The target is an AlpA family transcriptional regulator from Micromonosporaceae, or possibly one domain of it. Its site spans helices, strands and loops, with acidic and basic side chains scattered among small hydrophobic patches. The binder is an antibody Fv. All structures and binding outcomes here come from prediction, and none from measurement.

Target: MGLASAGMNNVVLVGAAEIRSWLRVSRQRAYQLISRDDFPEPYQVLRMGKVWDLAEVERWMRVHRPNDAGRVKP

Starting design: VH: QVQLQQPGTELVNPGASLKMSCKTSGYTFTNYYIHWVKQTPGQGLEWIGAINPEGGGASYSQKFKGKATLTTDTSSSTAYMQLSSLTSEDSAVYYCARREVPKGDYWGQGTSVTVSS VL: QIVLTQSPSSLAVSVGEKVTLSCKSSQSLLLPFYNKNYLAWYQQKSGRSPKLLLHWASTRASGVPDRFTGSGSGTDFTLTISSVKAEDLAVYYCQQTYEHPRTFGGGTKLEIK

The two are predicted to dock like this:
């Protein structure tokens, strides 16, 4: 467990760069994964791009990329 | 202003196919998924599926696989749902919706589909 | 798929009364590491599309009055309206956002005496 396990309904938001860093893939490959129909939908879109809820991204990675999921952190 | 516009009513024959639209405006179409929801008169809501306009990937409830097909047209900022082999059980109101968690959801007004004859 | 059971199916109350609506899930909607429950509440007035009231069980959407509160965790969830207004006449649905396919409860119809 690499994340705050005792938190409440806190929102920690992450962008594509964080996700790519955890997956250790090229920008093109990260885009392909983020574009999958089962990847979490964005929490919000900011001027700098899409942001996702960290909790949803980690859950997705534990299912689809279990070897990479331990790197997910705020 | 974010808007999702749907045709108000569709009257169709059994066995036909119907492709209905969800025309969006007021935001960048490819930034958010479009969800589709069925509501039968006097019954609850059923989630049909969702489509990611970035890349066109769609997911479906098992009940609607083979019945519904979700597509998008990025150039017109429009999402589509096609219903095939229509029966009276397909008579319902169909909504499209876009979620934005901090602000809530944006929903179309719904398309009322009646399958007759 | 996850089944949501709402109760009661309908009720009628007077303006100013406290209302408690139940939603029970066939499996836990809790993501334990984050203590986050993937349950939303919707309000639907006759002839209108649904409106999101709450997400993550207890977080109000923008513009939703504070008389609407959500509570519960895991499999048992509650929507409370602390002092009902005439405008609260609607059907209330819960929805799980834990997994695909998303599923809704059967709804609770709230009537005003």
């Amino acid at each position: 467990m690499g994340l705050a396990s005792a938190g409440m309904n806190n929102v920690v938001l992450v962008g594509a760069a964080e996700i790519r860093s955890w997956l250790r893939v090229s920008r093109q490959r990260a885009y392909q994964l983020i574009s999958r129909d089962d990847f979490p939908e964005p929490y919000q879109v900011l001027r700098m791009g899409k942001v996702w809820d960290l909790a949803e991204v980690e859950r997705w990675m534990r299912v689809h990329r279990p070897n990479d999921a331990g790197r997910v952190k705020p | 202003q974010v808007q999702l516009q749907q045709p108000g009513t569709e009257l169709v024959n059994p066995g036909a196919s119907l492709k209905m639209s969800c025309k969006t405006s007021g935001y960048t179409f490819t930034n958010y998924y479009i969800h589709w929801v069925k509501q039968t008169p006097g019954q609850g809501l059923e989630w049909i599926g969702a489509i990611n306009p970035e890349g066109g990937g769609a997911s479906y409830s098992q009940k609607f696989k083979g019945k519904a097909t979700l597509t998008t047209d990025t150039s017109s900022s429009t999402a589509y749902m096609q219903l095939s082999s229509l029966t009276s059980e397909d008579s319902a109101v169909y909504y499209c919706a876009r979620r934005e968690v901090p602000k809530g959801d944006y929903w179309g007004q719904g398309t009322s589909v009646t399958v007759s004859s | 798929q996850i089944v949501l059971t709402q109760s009661p199916s309908s009720l009628a109350v007077s303006v100013g009364e406290k209302v408690t609506l139940s939603c029970k899930s066939s499996q836990s909607l809790l993501l334990p590491f984050y203590n986050k429950n993937y349950l939303a509440w919707y309000q639907q007035k006759s002839g209108r599309s649904p409106k999101l009231l709450l997400h993550w069980a207890s977080t109000r959407a923008s513009g939703v009055p504070d008389r609407f509160t959500g509570s519960g965790s895991g499999t048992d969830f509650t929507l409370t309206i602390s002092s009902v207004k005439a405008e609260d006449l609607a059907v209330y649905y819960c929805q799980q956002t834990y997994e695909h396919p998303r599923t809704f409860g059967g709804g609770t119809k709230l009537e005003i005496k």

Binder residues carry H: or L: for the heavy or light chain and are numbered sequentially along each; target residues have no prefix. Each mutant is made from, and compared with, the best design so far, called the baseline.

## Mutant 1: L:F33S, L:K36R

Both substitutions lie in CDR-L1, where L:Phe33 has no lasting contact and L:Lys36 bonds to the Asn10 backbone and forms a salt bridge with Asp53. The mutant scores above the starting design and becomes the baseline. Arginine keeps both interactions, serine makes no steady contact, and L:Tyr38 gains a hydrogen bond to Glu56. The broader guanidinium group may suit this polar patch, though either substitution could be responsible.

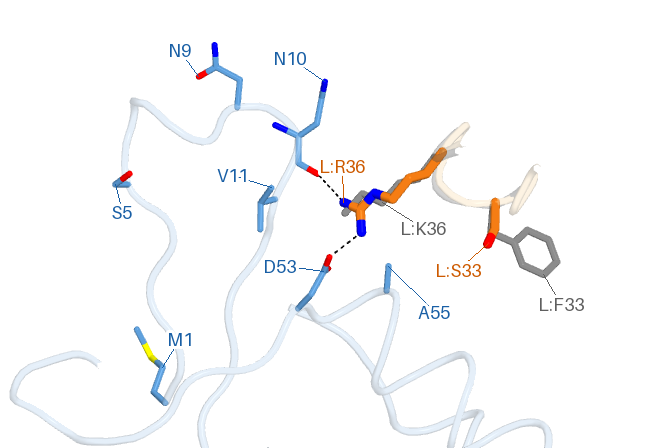
L:K36R and L:F33S with Asn9, Asn10 and Asp53, showing old side chains in gray, new ones in orange and target residues in blue. Only one of the repeated predictions is pictured each time, with dashes for its possible hydrogen bonds; only those that persist from model to model count as bonds in the text.

## Mutant 2: H:Y32R, L:R36K

H:Tyr32 in CDR-H1 lies against Gln44 and Val45, bonding to the latter's backbone, while L:Arg36 holds Asn10 and Asp53. The result is about level with the baseline, which stays. In a shifted pose, H:Arg32 bonds to the Pro42 backbone and the lysine keeps only Asp53. New contacts from H:Tyr33 may offset losses at Lys50.

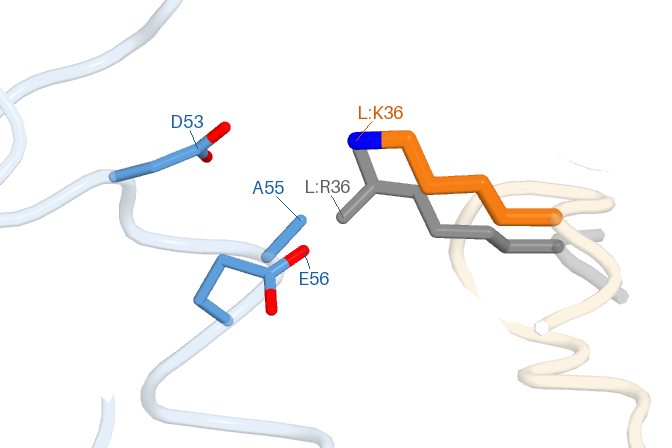
L:R36K with Asp53, Ala55 and Glu56, the old binder overlaid on the new pose.

## Mutant 3: H:E54F, L:Y34L, L:Y38F

H:Glu54 in CDR-H2 bonds to Tyr31 and pairs with Lys50. In CDR-L1, L:Tyr34 and L:Tyr38 hydrogen-bond to Glu58 and Glu56 respectively. This combination scores below the baseline and is dropped. The new side chains offer only packing: H:Phe54 against Tyr31, L:Leu34 against Leu54 and Ala55, and L:Phe38 against Ala55, Glu56 and Arg59. Giving up several polar interactions at once may be the cost.

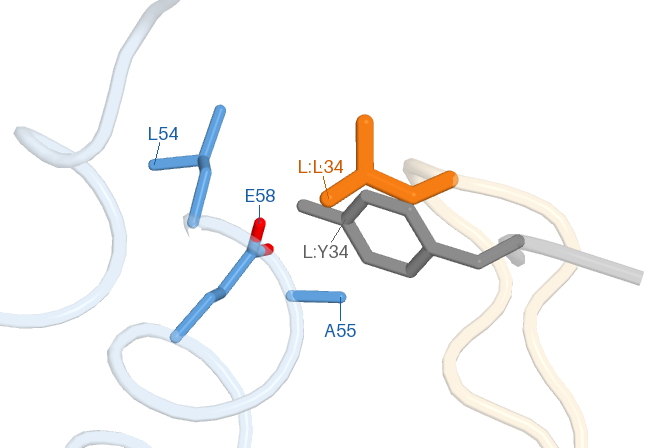
L:Y34L with Leu54, Ala55 and Glu58.

## Mutant 4: H:Y33N, H:G57S

H:Tyr33 in CDR-H1 bonds to the backbone of Arg36 and Phe39 and rests on Glu41 and Pro42; H:Gly57 in CDR-H2 only grazes Asp37. Scoring above the baseline, the mutant replaces it. The pose shifts, and both new residues bond to the Asp37 backbone, with serine also reaching its side chain and packing against Arg36. Small polar groups probably let the heavy chain fit this loop more closely, outweighing a lost salt bridge to Lys50.

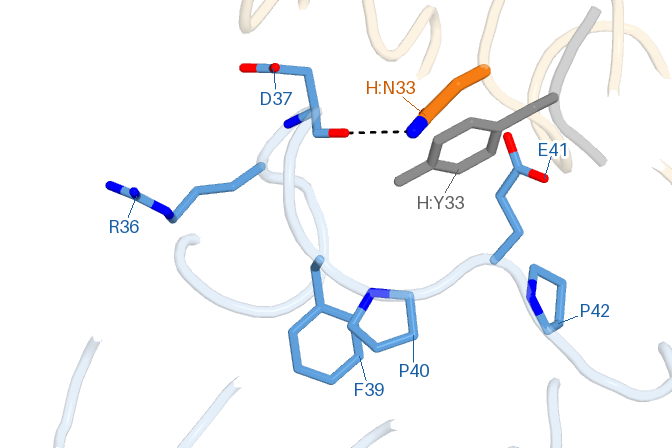
H:Y33N with Arg36, Asp37, Phe39 and Glu41.

## Mutant 5: H:R99M, L:Y38R

H:Arg99 in CDR-H3 scarcely reaches Glu41, while L:Tyr38 bonds to Glu56 and packs against it and Arg59. The pair scores far below the baseline and is discarded. Methionine remains marginal. L:Arg38 forms a salt bridge with Glu56 but sits near Arg59, so repulsion may outweigh the new ion pair.

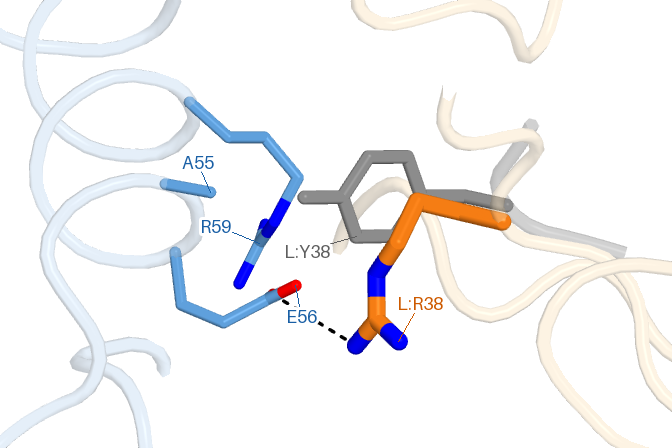
L:Y38R with Ala55, Glu56 and Arg59.

## Mutant 6: H:N33T, L:Y38F, L:E99D

H:Asn33 bonds to Asp37 and Glu41, L:Tyr38 bonds to Glu56, and L:Glu99 in CDR-L3 brushes Arg59 and Val63. The mutant scores above the baseline, and all three substitutions carry forward. Threonine and aspartate touch the target only lightly, while phenylalanine covers Ala55, Glu56 and Arg59. The benefit may be partly indirect: the H:Ala58 backbone now bonds to Asp37, H:Arg99 meets Glu41, and H:Pro102 meets Tyr43.

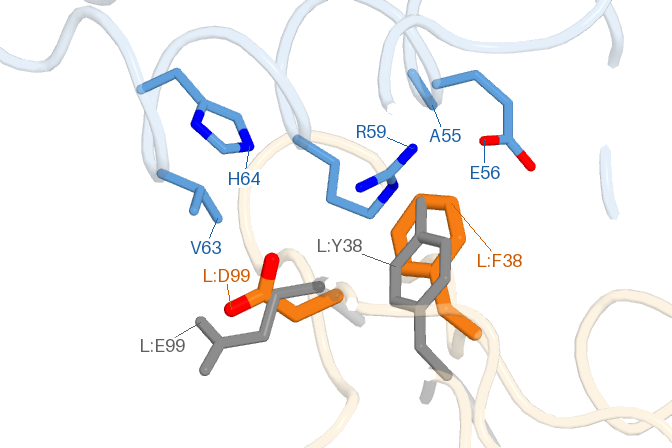
L:Y38F and L:E99D with Ala55, Glu56, Arg59, Val63 and His64.

## Mutant 7: H:T33L, H:S59H, L:N35S

H:Thr33 skims Asp37 and Glu41, H:Ser59 in CDR-H2 bonds to Asp37 through backbone and side chain, and L:Asn35 in CDR-L1 grazes Asn9. This mutant scores below the baseline and is not kept. Leucine packs against Asp37 and Glu41, histidine keeps the backbone bond but trades the hydroxyl's bond for packing, and L:Ser35 stays peripheral. Asp37 seems to prefer a hydrogen-bond donor to added bulk.

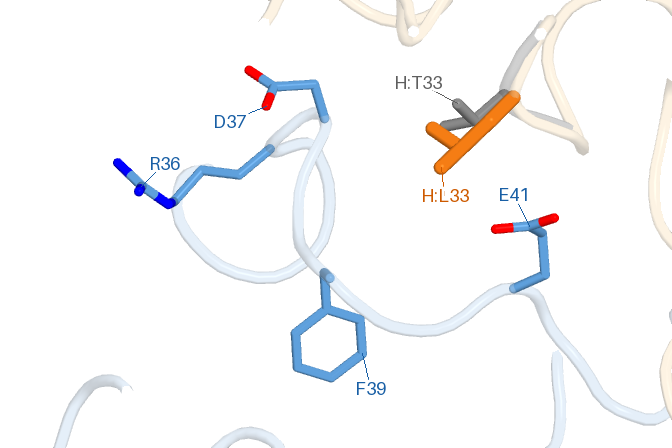
H:T33L with Arg36, Asp37, Phe39 and Glu41.

## Mutant 8: H:E54Y, L:Y34R

H:Glu54 bonds to Tyr31, and L:Tyr34 lies across Leu54, Ala55 and Glu58, bonding to the last. The mutant scores about even with the baseline, which is retained. H:Tyr54 loses Tyr31, whereas L:Arg34 preserves the packing, pairs with Glu58 and bonds to the Val72 backbone. Loss and gain may cancel, or both positions may be tolerant.

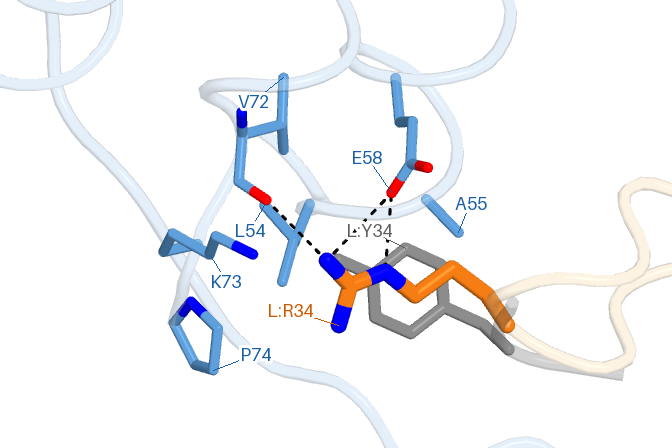
L:Y34R with Leu54, Ala55, Glu58 and Val72.

## Mutant 9: H:N31G, L:D99N

H:Asn31 in CDR-H1 rests against Val45 and Lys50, while L:Asp99 brushes Arg59, Val63 and His64. Together the substitutions score far below the baseline, and neither is kept. Both new residues make only faint contact, and the backbone bonds from H:Ala58 and H:Ser59 to Asp37 disappear. Glycine may loosen the heavy chain's fit, and removing a negative charge near Arg59 may also matter.

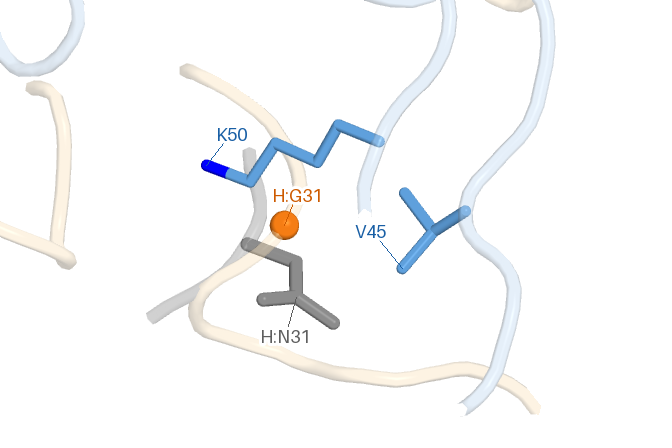
H:N31G with Val45 and Lys50.

## Mutant 10: H:T33Y, L:H55K

H:Thr33 lightly touches Asp37 and Glu41, as the framework residue L:His55 does Glu56. The baseline stands, since the mutant scores far below it. Tyrosine recovers its bonds to the Arg36 and Phe39 backbone, but H:Asn31, H:Tyr32 and H:Asn52 each lose some packing, and lysine finds no stable partner. The large ring may displace its neighbours, although the framework change could contribute.

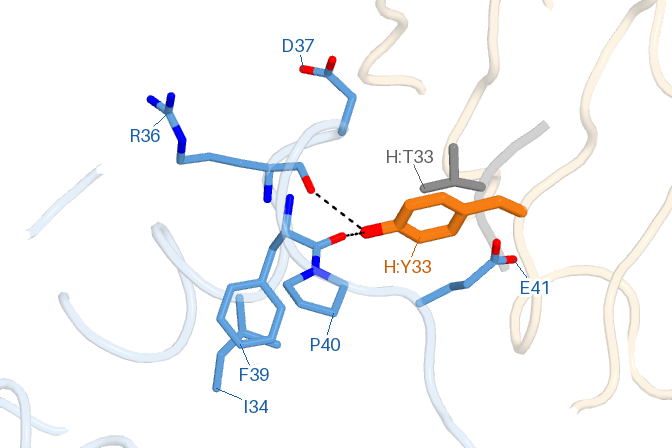
H:T33Y with Arg36, Asp37, Phe39 and Glu41.

## Mutant 11: H:Y32R, H:N52Q, L:Y98R

H:Tyr32 covers Pro42 and Val45, H:Asn52 in CDR-H2 bonds to the Ser35 backbone, and L:Tyr98 in CDR-L3 lies on Arg59 and Val63. The trio scores far below the baseline and is set aside. H:Arg32 exchanges its packing for a bond to the Pro42 backbone, glutamine packs without the Ser35 bond, and L:Arg98 keeps Arg59 but loses Val63. The combined loss of aromatic surface and a hydrogen bond is a plausible cause.

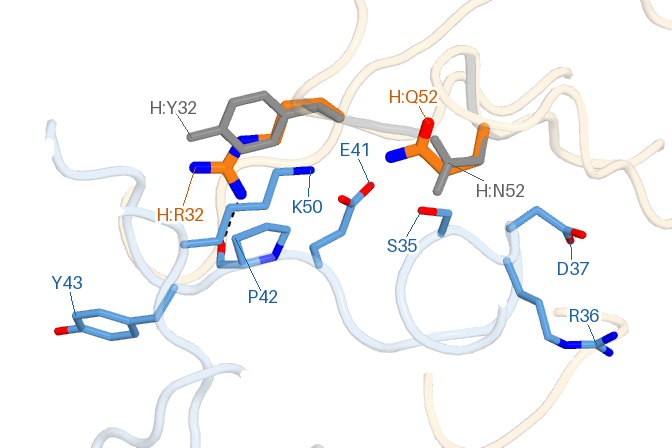
H:N52Q and H:Y32R with Ser35, Arg36, Asp37 and Pro42.

## Mutant 12: L:Y34L, L:H100S

L:Tyr34 spans Leu54, Ala55 and Glu58, and L:His100 in CDR-L3 leans on Asp38. Scoring on a par with the baseline, the mutant does not replace it. Leucine retains Leu54 and Ala55 but not Glu58, serine has no lasting contact, and L:Tyr98 slips off Val63. These lost contacts appear dispensable here.

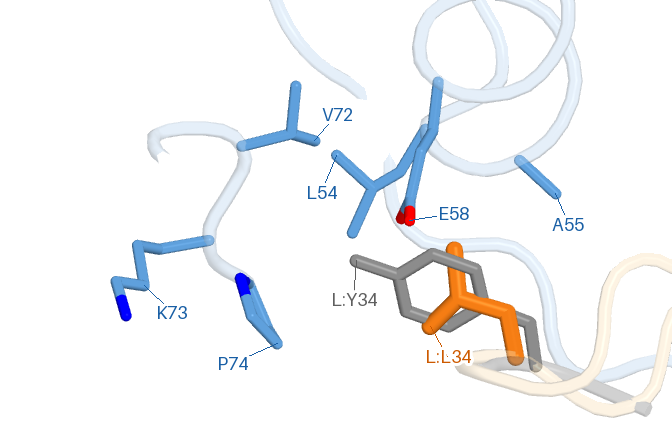
L:Y34L with Leu54, Ala55, Glu58 and Val72.

## Mutant 13: H:T33L, H:N52R, H:S57Q

H:Thr33 skims Asp37 and Glu41, H:Asn52 bonds to the Ser35 backbone, and H:Ser57 bonds to Asp37. This mutant scores far below the baseline and is dropped. Leucine adds packing, and arginine bonds to the backbone of Ser35, Arg36 and Phe39 but approaches the like-charged Lys50. Glutamine hardly engages, and H:Ala58 also releases Asp37. Longer side chains probably disrupt the close network around that aspartate.

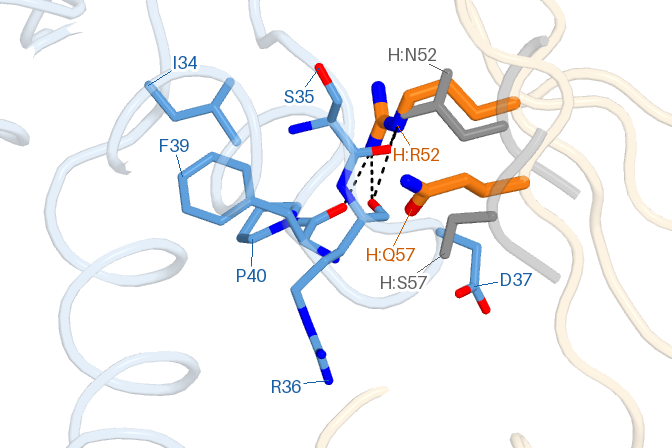
H:N52R and H:S57Q with Ser35, Arg36, Asp37 and Phe39.

## Mutant 14: H:Y32D, L:Y98F

H:Tyr32 packs against Pro42 and Val45, and L:Tyr98 against Arg59 and Val63. The pair scores far below the baseline, which remains in place. Aspartate only grazes Glu41 and Pro42, while phenylalanine holds Arg59 without Val63. Replacing a ring with a carboxylate near the acidic Glu41 is a likely penalty, but the two effects cannot be separated.

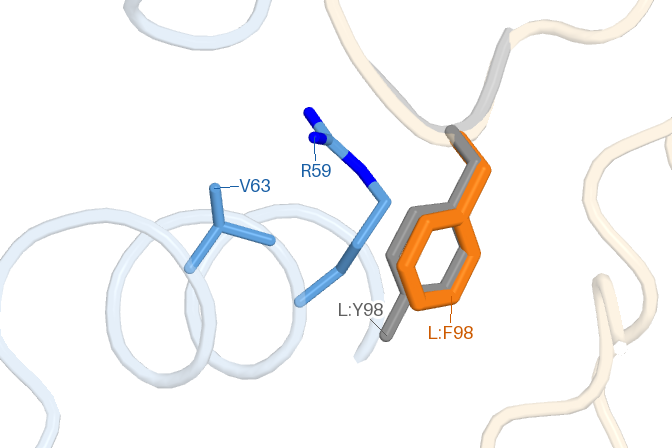
L:Y98F with Arg59 and Val63.

## Mutant 15: H:R99E, L:Y98S

H:Arg99 lies against Glu41, and L:Tyr98 covers Arg59 and Val63. The mutant scores far below the baseline and is not adopted. It takes a different pose, with glutamate just reaching His64 and serine keeping only a backbone bond to Arg59. Charge reversal beside Glu41, together with loss of the ring, may destabilize the earlier arrangement.

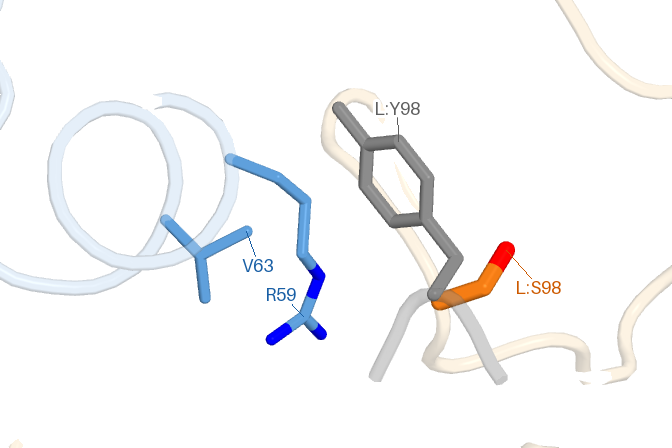
L:Y98S with Arg59 and Val63.

## What the target favors

The best design is mutant 6, which carries H:Y33T, H:G57S, L:F33S, L:K36R, L:Y38F and L:E99D relative to the start. It scores far above the starting design, and its interface is predicted with confidence.

Final design: VH: QVQLQQPGTELVNPGASLKMSCKTSGYTFTNYTIHWVKQTPGQGLEWIGAINPEGGSASYSQKFKGKATLTTDTSSSTAYMQLSSLTSEDSAVYYCARREVPKGDYWGQGTSVTVSS VL: QIVLTQSPSSLAVSVGEKVTLSCKSSQSLLLPSYNRNFLAWYQQKSGRSPKLLLHWASTRASGVPDRFTGSGSGTDFTLTISSVKAEDLAVYYCQQTYDHPRTFGGGTKLEIK

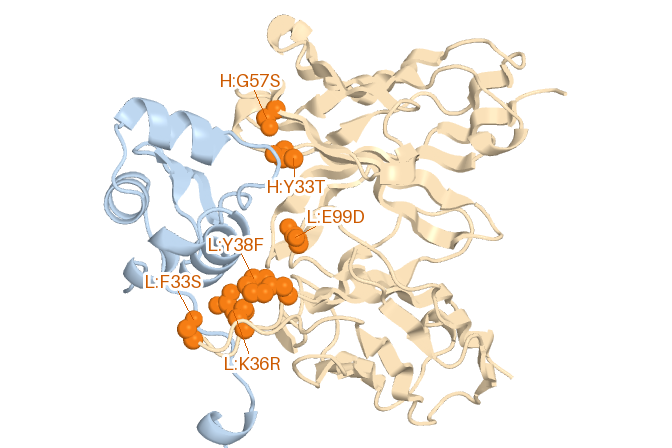
The final complex, with the target in pale blue, the binder in pale orange and side chains that differ from the start as orange spheres.

Because every mutant combines substitutions, preferences at single positions are inferences. On the heavy chain, the predictions favor small polar residues around Ser35 to Asp37: H:Asn52, H:Ser57 and H:Ser59 for hydrogen bonds, with a compact H:Thr33 alongside. They also favor keeping H:Asn31 and H:Tyr32 against Val45, and H:His35 and H:Arg99 at Glu41.

On the light chain, they favor a basic L:Arg36 at Asp53, an uncharged ring such as L:Phe38 across Ala55, Glu56 and Arg59, and L:Tyr98 against Arg59. L:Trp56 contacts Asn9, Val11, Asp53 and Glu56 but is untested. L:Tyr34, L:His100 and H:Glu54 appear more tolerant of change.

The predictions disfavor bulky side chains near Asp37, added positive charge beside Arg59 or Lys50, and negative charge beside Glu41, even when the same mutant gains a hydrogen bond or salt bridge.